Biochemist: How does a small helical protein grip a surface of loops and strand edges, where greasy side chains lie among exposed backbone groups that must give up water to be buried? That is the problem posed by this site on an invasion associated locus B family protein from Paracoccaceae.

Target: MRALALFLLAAPAWAETPQQTTATYDNWTVVCQGPACEAVTRLNVKGQDGQLRPLLSMSFASGQSLRLQLPLGVDLTAAPEVRTDPPTALRWKTCVAAGCLAEAVLEPATVKQMTAKLEEVVVRFVALGPEAGKTIEVPVSLKGFGDAVKSLK

Starting binder: SEEENNDILYLAKQQLEYLKEDDDDAEFELYVLISIYENLKKIADSDDEEAKDFLKDIKAFAAKKIAEYEKEGKEEIVKSAKEKFKELGLEL

Structural biologist: Every structure and binding outcome here is computed, with nothing measured at the bench. The site combines target strand residues W92 to V96 and C100 with loops at L72 to T77, A97 and L128 to A132. The binder meets it mainly with its first two helices.

Biochemist: How would binding shift if the binder took on D22->N/Y31->H?

Structural biologist: It is predicted to strengthen. On helix 2, Y31 hydrogen-bonds to the backbone of target G73 and L128 and lies against the loop through P130. The smaller histidine keeps the L128 bond and P130 contact, while binder I34 reaches target G129. Loop residue D22 only grazes target A97, and N22 has no lasting contact. The contacts don't clearly explain the gain, and both substitutions go forward as the incumbent, our running best.

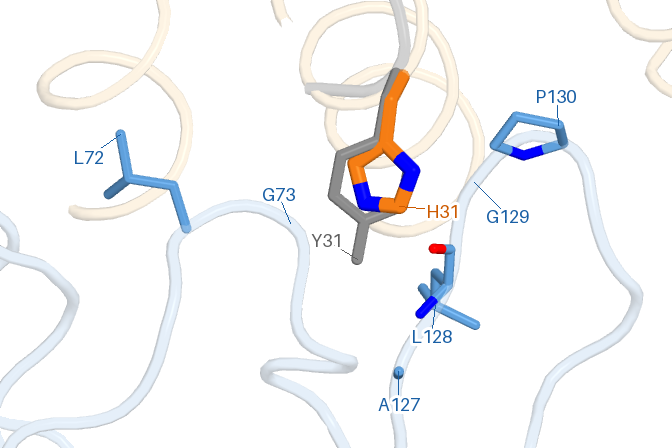
Y31->H beside target G73, L128 and P130, with the old side chain gray, the new one orange and target residues blue. Here and below, any dashes link polar atoms that lie close in one sampled model; only those that persist from model to model count as bonds in the text.

Biochemist: Where does the E4->R/I34->V mutant stand relative to the incumbent?

Structural biologist: Behind it in predicted binding. On helix 1, arginine reaches the backbone of target T77, where glutamate had no stable partner. But the shorter valine on helix 2 loses target G129, and binder H31 lets go of target L128 and P130. Loosening that loop may outweigh the new hydrogen bond.

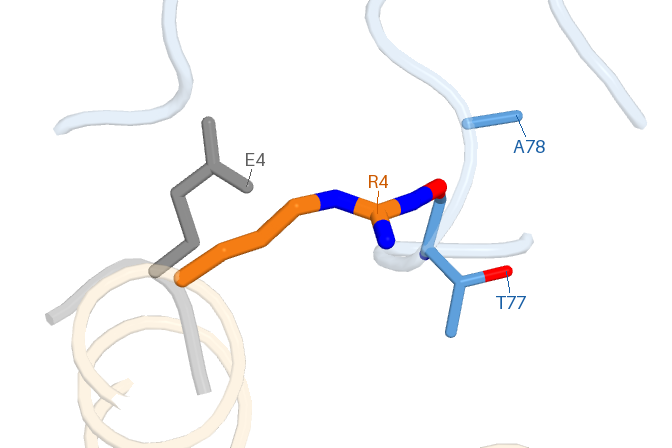
E4->R near target T77 and A78.

Biochemist: Assess whether Q15->E/Y18->A damages binding.

Structural biologist: It doesn't; predicted binding improves. Both sit on helix 1. Like glutamine, E15 hydrogen-bonds to the backbone of target G73 and rests on C95 and C100. Alanine keeps the tyrosine's contact with target L72 and trades A97 for V96, while binder N22 gains a backbone bond to target A97. Removing the ring may let that loop settle closer, though neither substitution is isolated. This becomes the incumbent.

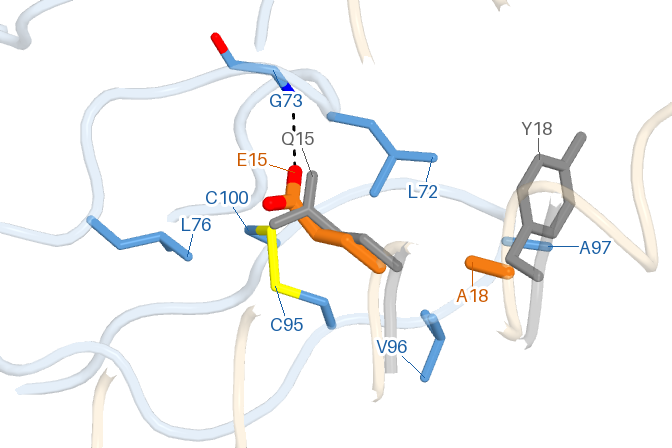
Q15->E/Y18->A among target L72, G73, C95, V96, A97 and C100.

Biochemist: Does Q14->L/V32->F improve binding?

Structural biologist: No, it is predicted to make binding far worse, with no reliable placement of the binder. Q14, on helix 1, hydrogen-bonds to target T94 and the C95 backbone, which leucine's side chain cannot do. V32, on helix 2, fits against target L72 and G73, where phenylalanine may be too large. Either could be responsible.

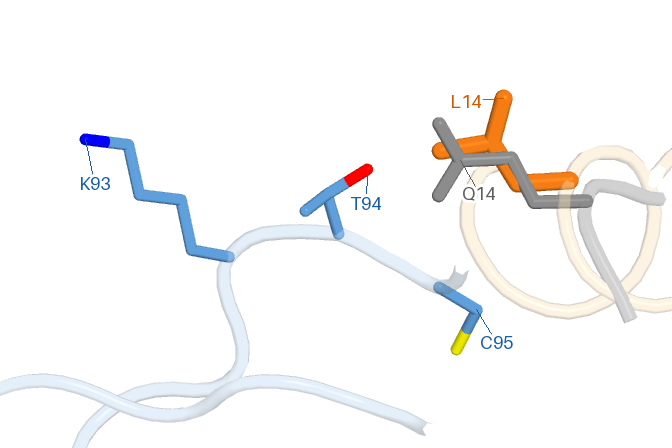
Q14->L beside target K93, T94 and C95.

Biochemist: Does V32->I/K84->D improve binding, or is it a liability?

Structural biologist: It's a predicted liability. Isoleucine keeps target L72 but loses G73. On helix 4, K84 leans on target P130 and hydrogen-bonds to its backbone; aspartate, short and unable to donate that bond, hardly reaches it. The blame cannot be divided.

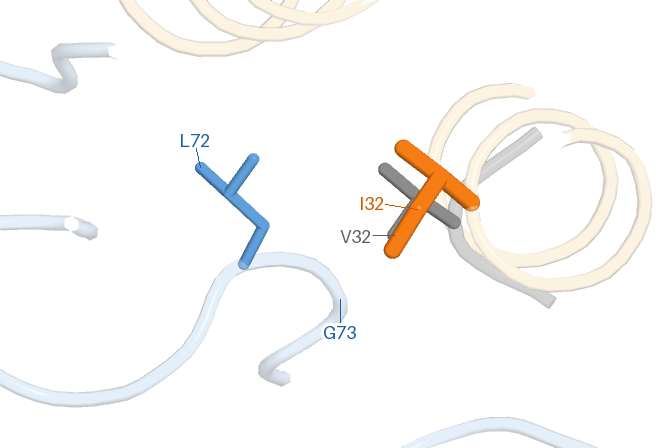
V32->I beside target L72 and G73.

Biochemist: How would binding shift with E4->R alone?

Structural biologist: It would probably not shift. Arginine now merely brushes target T77, adding little over the unengaged glutamate. That casts suspicion on I34->V in the earlier pair, although the background has changed. The incumbent stays.

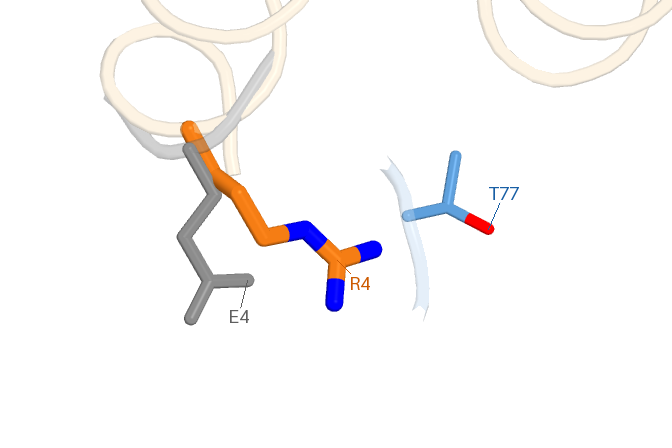
E4->R near target T77.

Biochemist: Where does E15->R/N22->P stand against the incumbent?

Structural biologist: Far behind in the predictions, without a trustworthy bound arrangement. Arginine puts a long, positive side chain where glutamate fits against target G73, C95 and C100. Proline stiffens the binder's loop and removes the amide side chain beside target A97. This mutant cannot separate those effects.

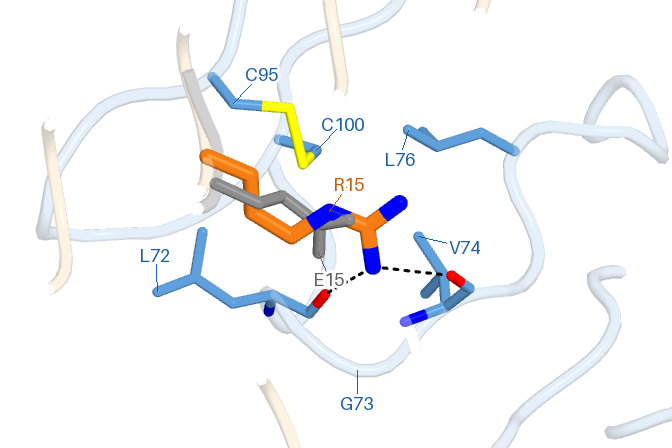
E15->R beside target G73, C95 and C100.

Biochemist: Assess whether I8->T/A18->R damages binding.

Structural biologist: It does; predicted binding suffers badly. I8, on helix 1, covers target L76 and T77, which the smaller, polar threonine scarcely meets. Arginine touches target A97 instead of L72 and V96, and binder N22 loses its bond to target A97. Both substitutions give up nonpolar packing, a plausible shared cost.

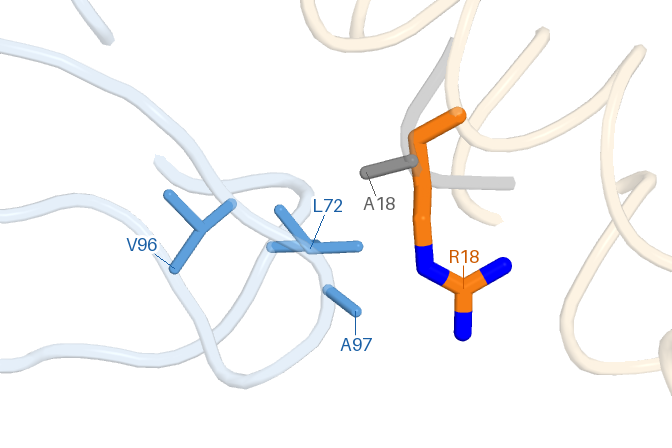
A18->R near target L72, V96 and A97.

Biochemist: Does E15->F improve binding?

Structural biologist: No, the prediction is far worse. The ring spreads over target L72, G73, L76, C95 and C100, but the hydrogen bond to the G73 backbone disappears. I infer that extra greasy contact cannot pay for covering a backbone group and leaving it without a partner.

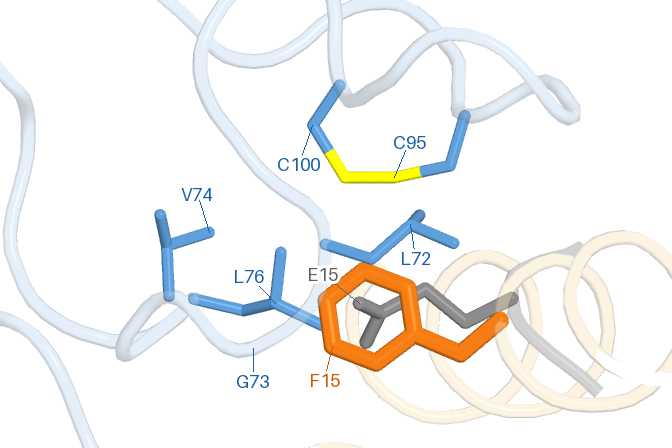
E15->F among target L72, G73, L76, C95 and C100.

Biochemist: Is E15->R by itself an improvement or a liability?

Structural biologist: A severe predicted liability, again with no dependable placement, so proline isn't needed to explain the earlier collapse. Glutamine and glutamate both fit here and bond to target G73, suggesting that the spot needs a polar group of about their reach. Arginine is probably too long, and its charge may also be unsuitable.

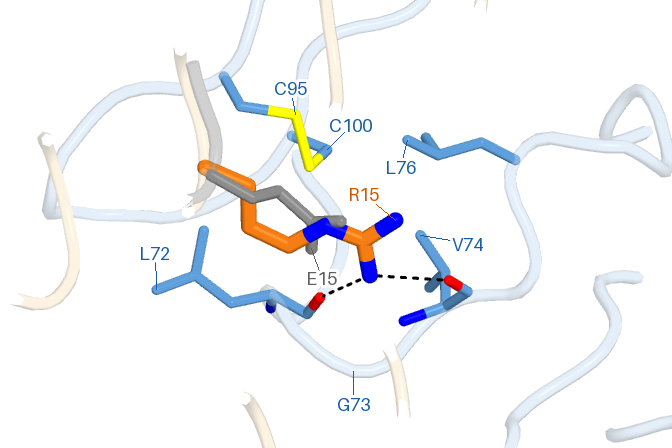
E15->R among target L72, G73, C95 and C100.

Biochemist: How would binding shift with N39->K?

Structural biologist: It would likely weaken sharply. From helix 2, N39 bonds to the backbone of target V74 and L76, a job suited to an amide that both donates and accepts. Lysine only donates, and keeps just the V74 bond. Binder I8 and L11 also lose target L76, so the longer chain may push neighboring packing apart.

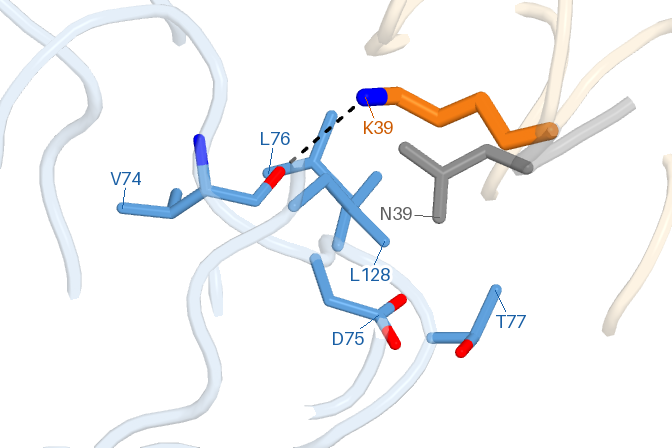
N39->K beside target V74, D75 and L76.

Biochemist: Where does the N22->H mutant stand?

Structural biologist: Level with the incumbent in predicted binding. Histidine still rests on target A97 but drops the backbone hydrogen bond, while binder A18 picks up contact with the same target residue. That bond seems dispensable. We keep asparagine.

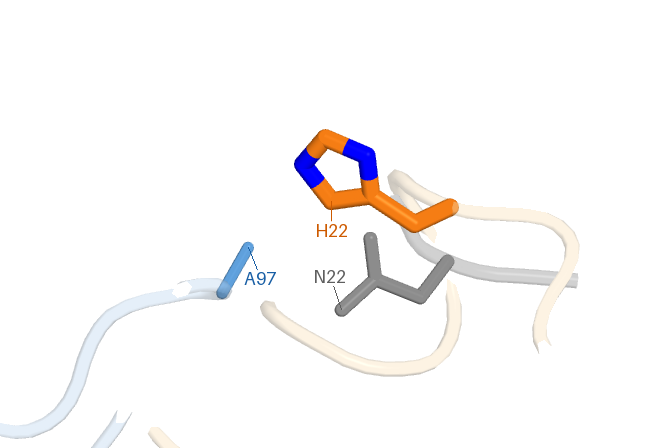
N22->H beside target A97.

Biochemist: Assess whether D24->F damages binding.

Structural biologist: It doesn't; predicted binding improves greatly. Aspartate, in the loop between the first two helices, has no lasting partner. Phenylalanine lies against target L72 and A97, and the likely benefit is shielding that nonpolar patch from water. Binder N22 loses its bond to target A97, but binder I34 and E38 engage target G129. This mutant is the new incumbent.

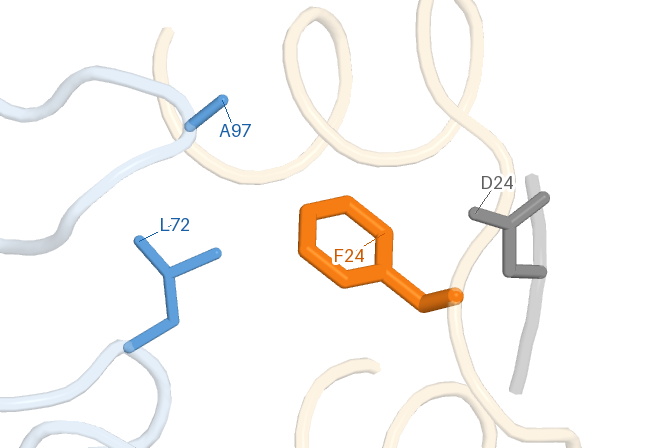
D24->F beside target L72 and A97.

Biochemist: Does S35->H improve binding?

Structural biologist: No, it is expected to make binding far worse. Serine, on helix 2, nestles against target G73 and L128. Histidine keeps both and even adds a bond to the L128 backbone, yet binder L11, H31 and I34 lose target L76, P130 and G129, respectively. The ring probably acts as a wedge.

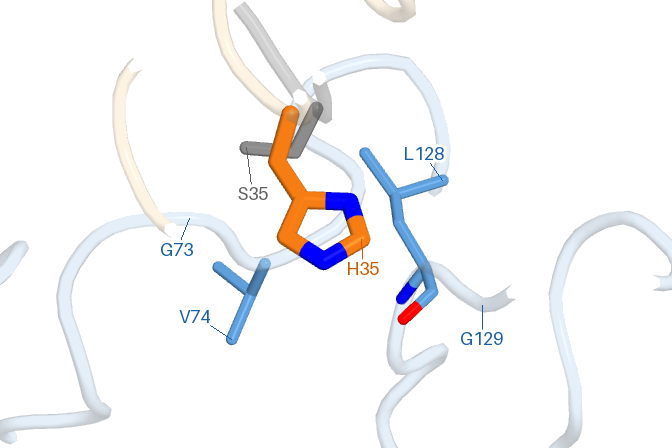
S35->H beside target G73, L128 and G129.

Biochemist: Does S35->A/E38->A help, or is it a liability?

Structural biologist: It's a liability in the model. A35 preserves serine's packing on target G73 and L128. One turn along, A38 loses glutamate's bond to the backbone of target G129 and most of its contact with L128. That points toward the binder's position 38, though it isn't tested alone.

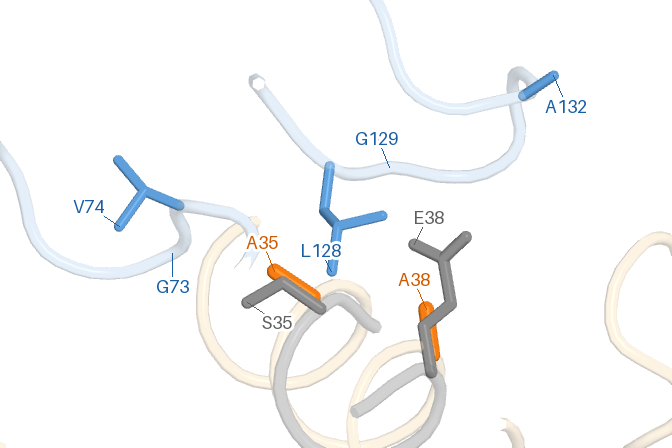
S35->A/E38->A near target G73, L128 and G129.

Biochemist: How would binding shift with A12->L/K84->E?

Structural biologist: It would probably hold steady. On helix 1, leucine skims target L76 just as alanine does. E84 gives up lysine's bond to target P130, and helix 2 loses some contact with that loop. Meanwhile binder D25 forms a salt bridge with target R53, and binder S35 bonds to the backbone of target G73, perhaps compensating. So K84 looks replaceable, at least here. The incumbent stays.

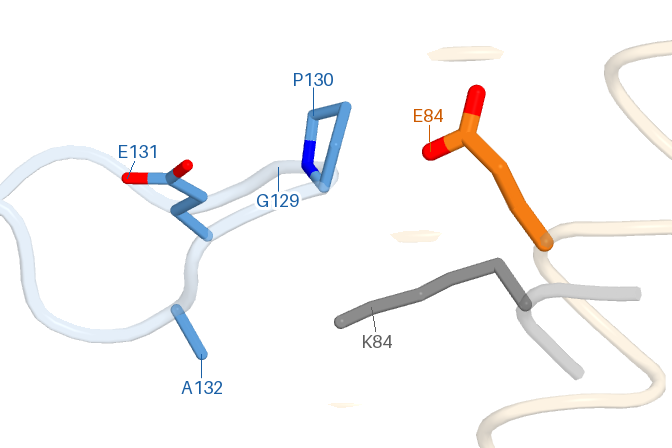
K84->E near target G129, P130 and E131.

Biochemist: Where does E27->R stand relative to the incumbent?

Structural biologist: Level with it, by prediction. This helix 2 glutamate has no regular target partner, and arginine only grazes target Q48. The position is presumably too peripheral for its charge to matter, and the substitution isn't kept.

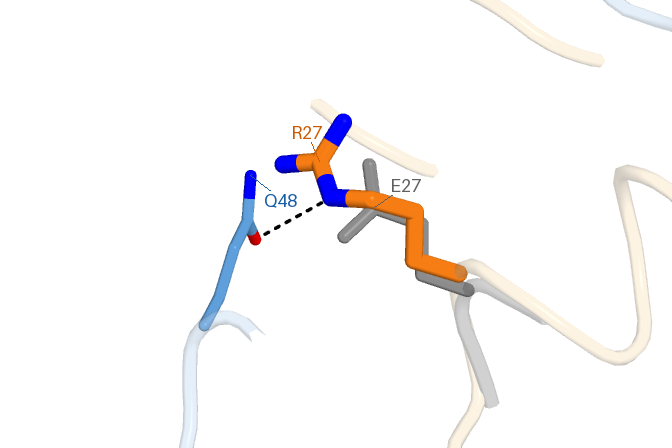
E27->R near target Q48.

Biochemist: Which design comes out best overall?

Structural biologist: The one carrying Q15->E/Y18->A/D22->N/D24->F/Y31->H. Its interface is modelled with confidence, and its predicted binding is far better than the starting binder's.

Final binder: SEEENNDILYLAKQELEALKENDFDAEFELHVLISIYENLKKIADSDDEEAKDFLKDIKAFAAKKIAEYEKEGKEEIVKSAKEKFKELGLEL

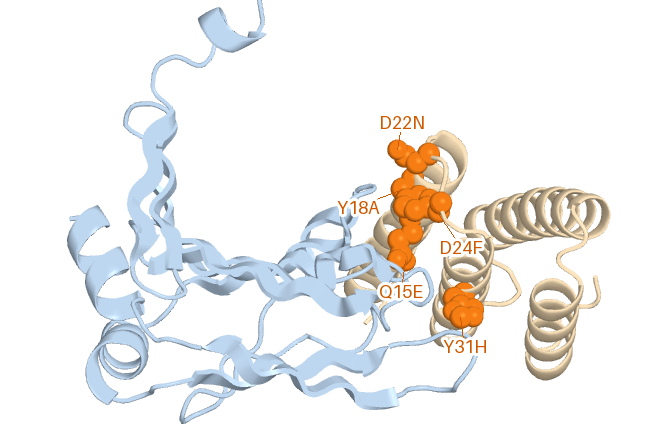
The whole final complex, with the target pale blue, the binder pale orange and side chains that differ from the start as orange spheres.

Biochemist: What does this target want from a binder?

Structural biologist: The predictions favor nonpolar cover for its greasy patches. Binder F24, the clearest single gain, joins F28 and V32 around target L72, while binder I8 and L11 cover target L76, with L11 also reaching W92. They also favor well-fitted polar groups facing its backbone: binder E15 at target G73 and binder N39 at target V74 and L76. Less directly, they support binder Q14 at target T94 and C95, and binder E38 at target G129. Binder H31 and I34 line the target's G129 and P130, and binder K42 pairs with target D75, though K42 is never varied.

On the binder, keep position 35 small, and probably 18 and 32 too. Avoid phenylalanine or arginine at 15 and lysine at 39, and expect little from reversing charges at peripheral positions 4 and 27. In these predictions, added bulk pays where it covers open nonpolar surface, and costs where it displaces a close backbone contact or crowds its neighbors.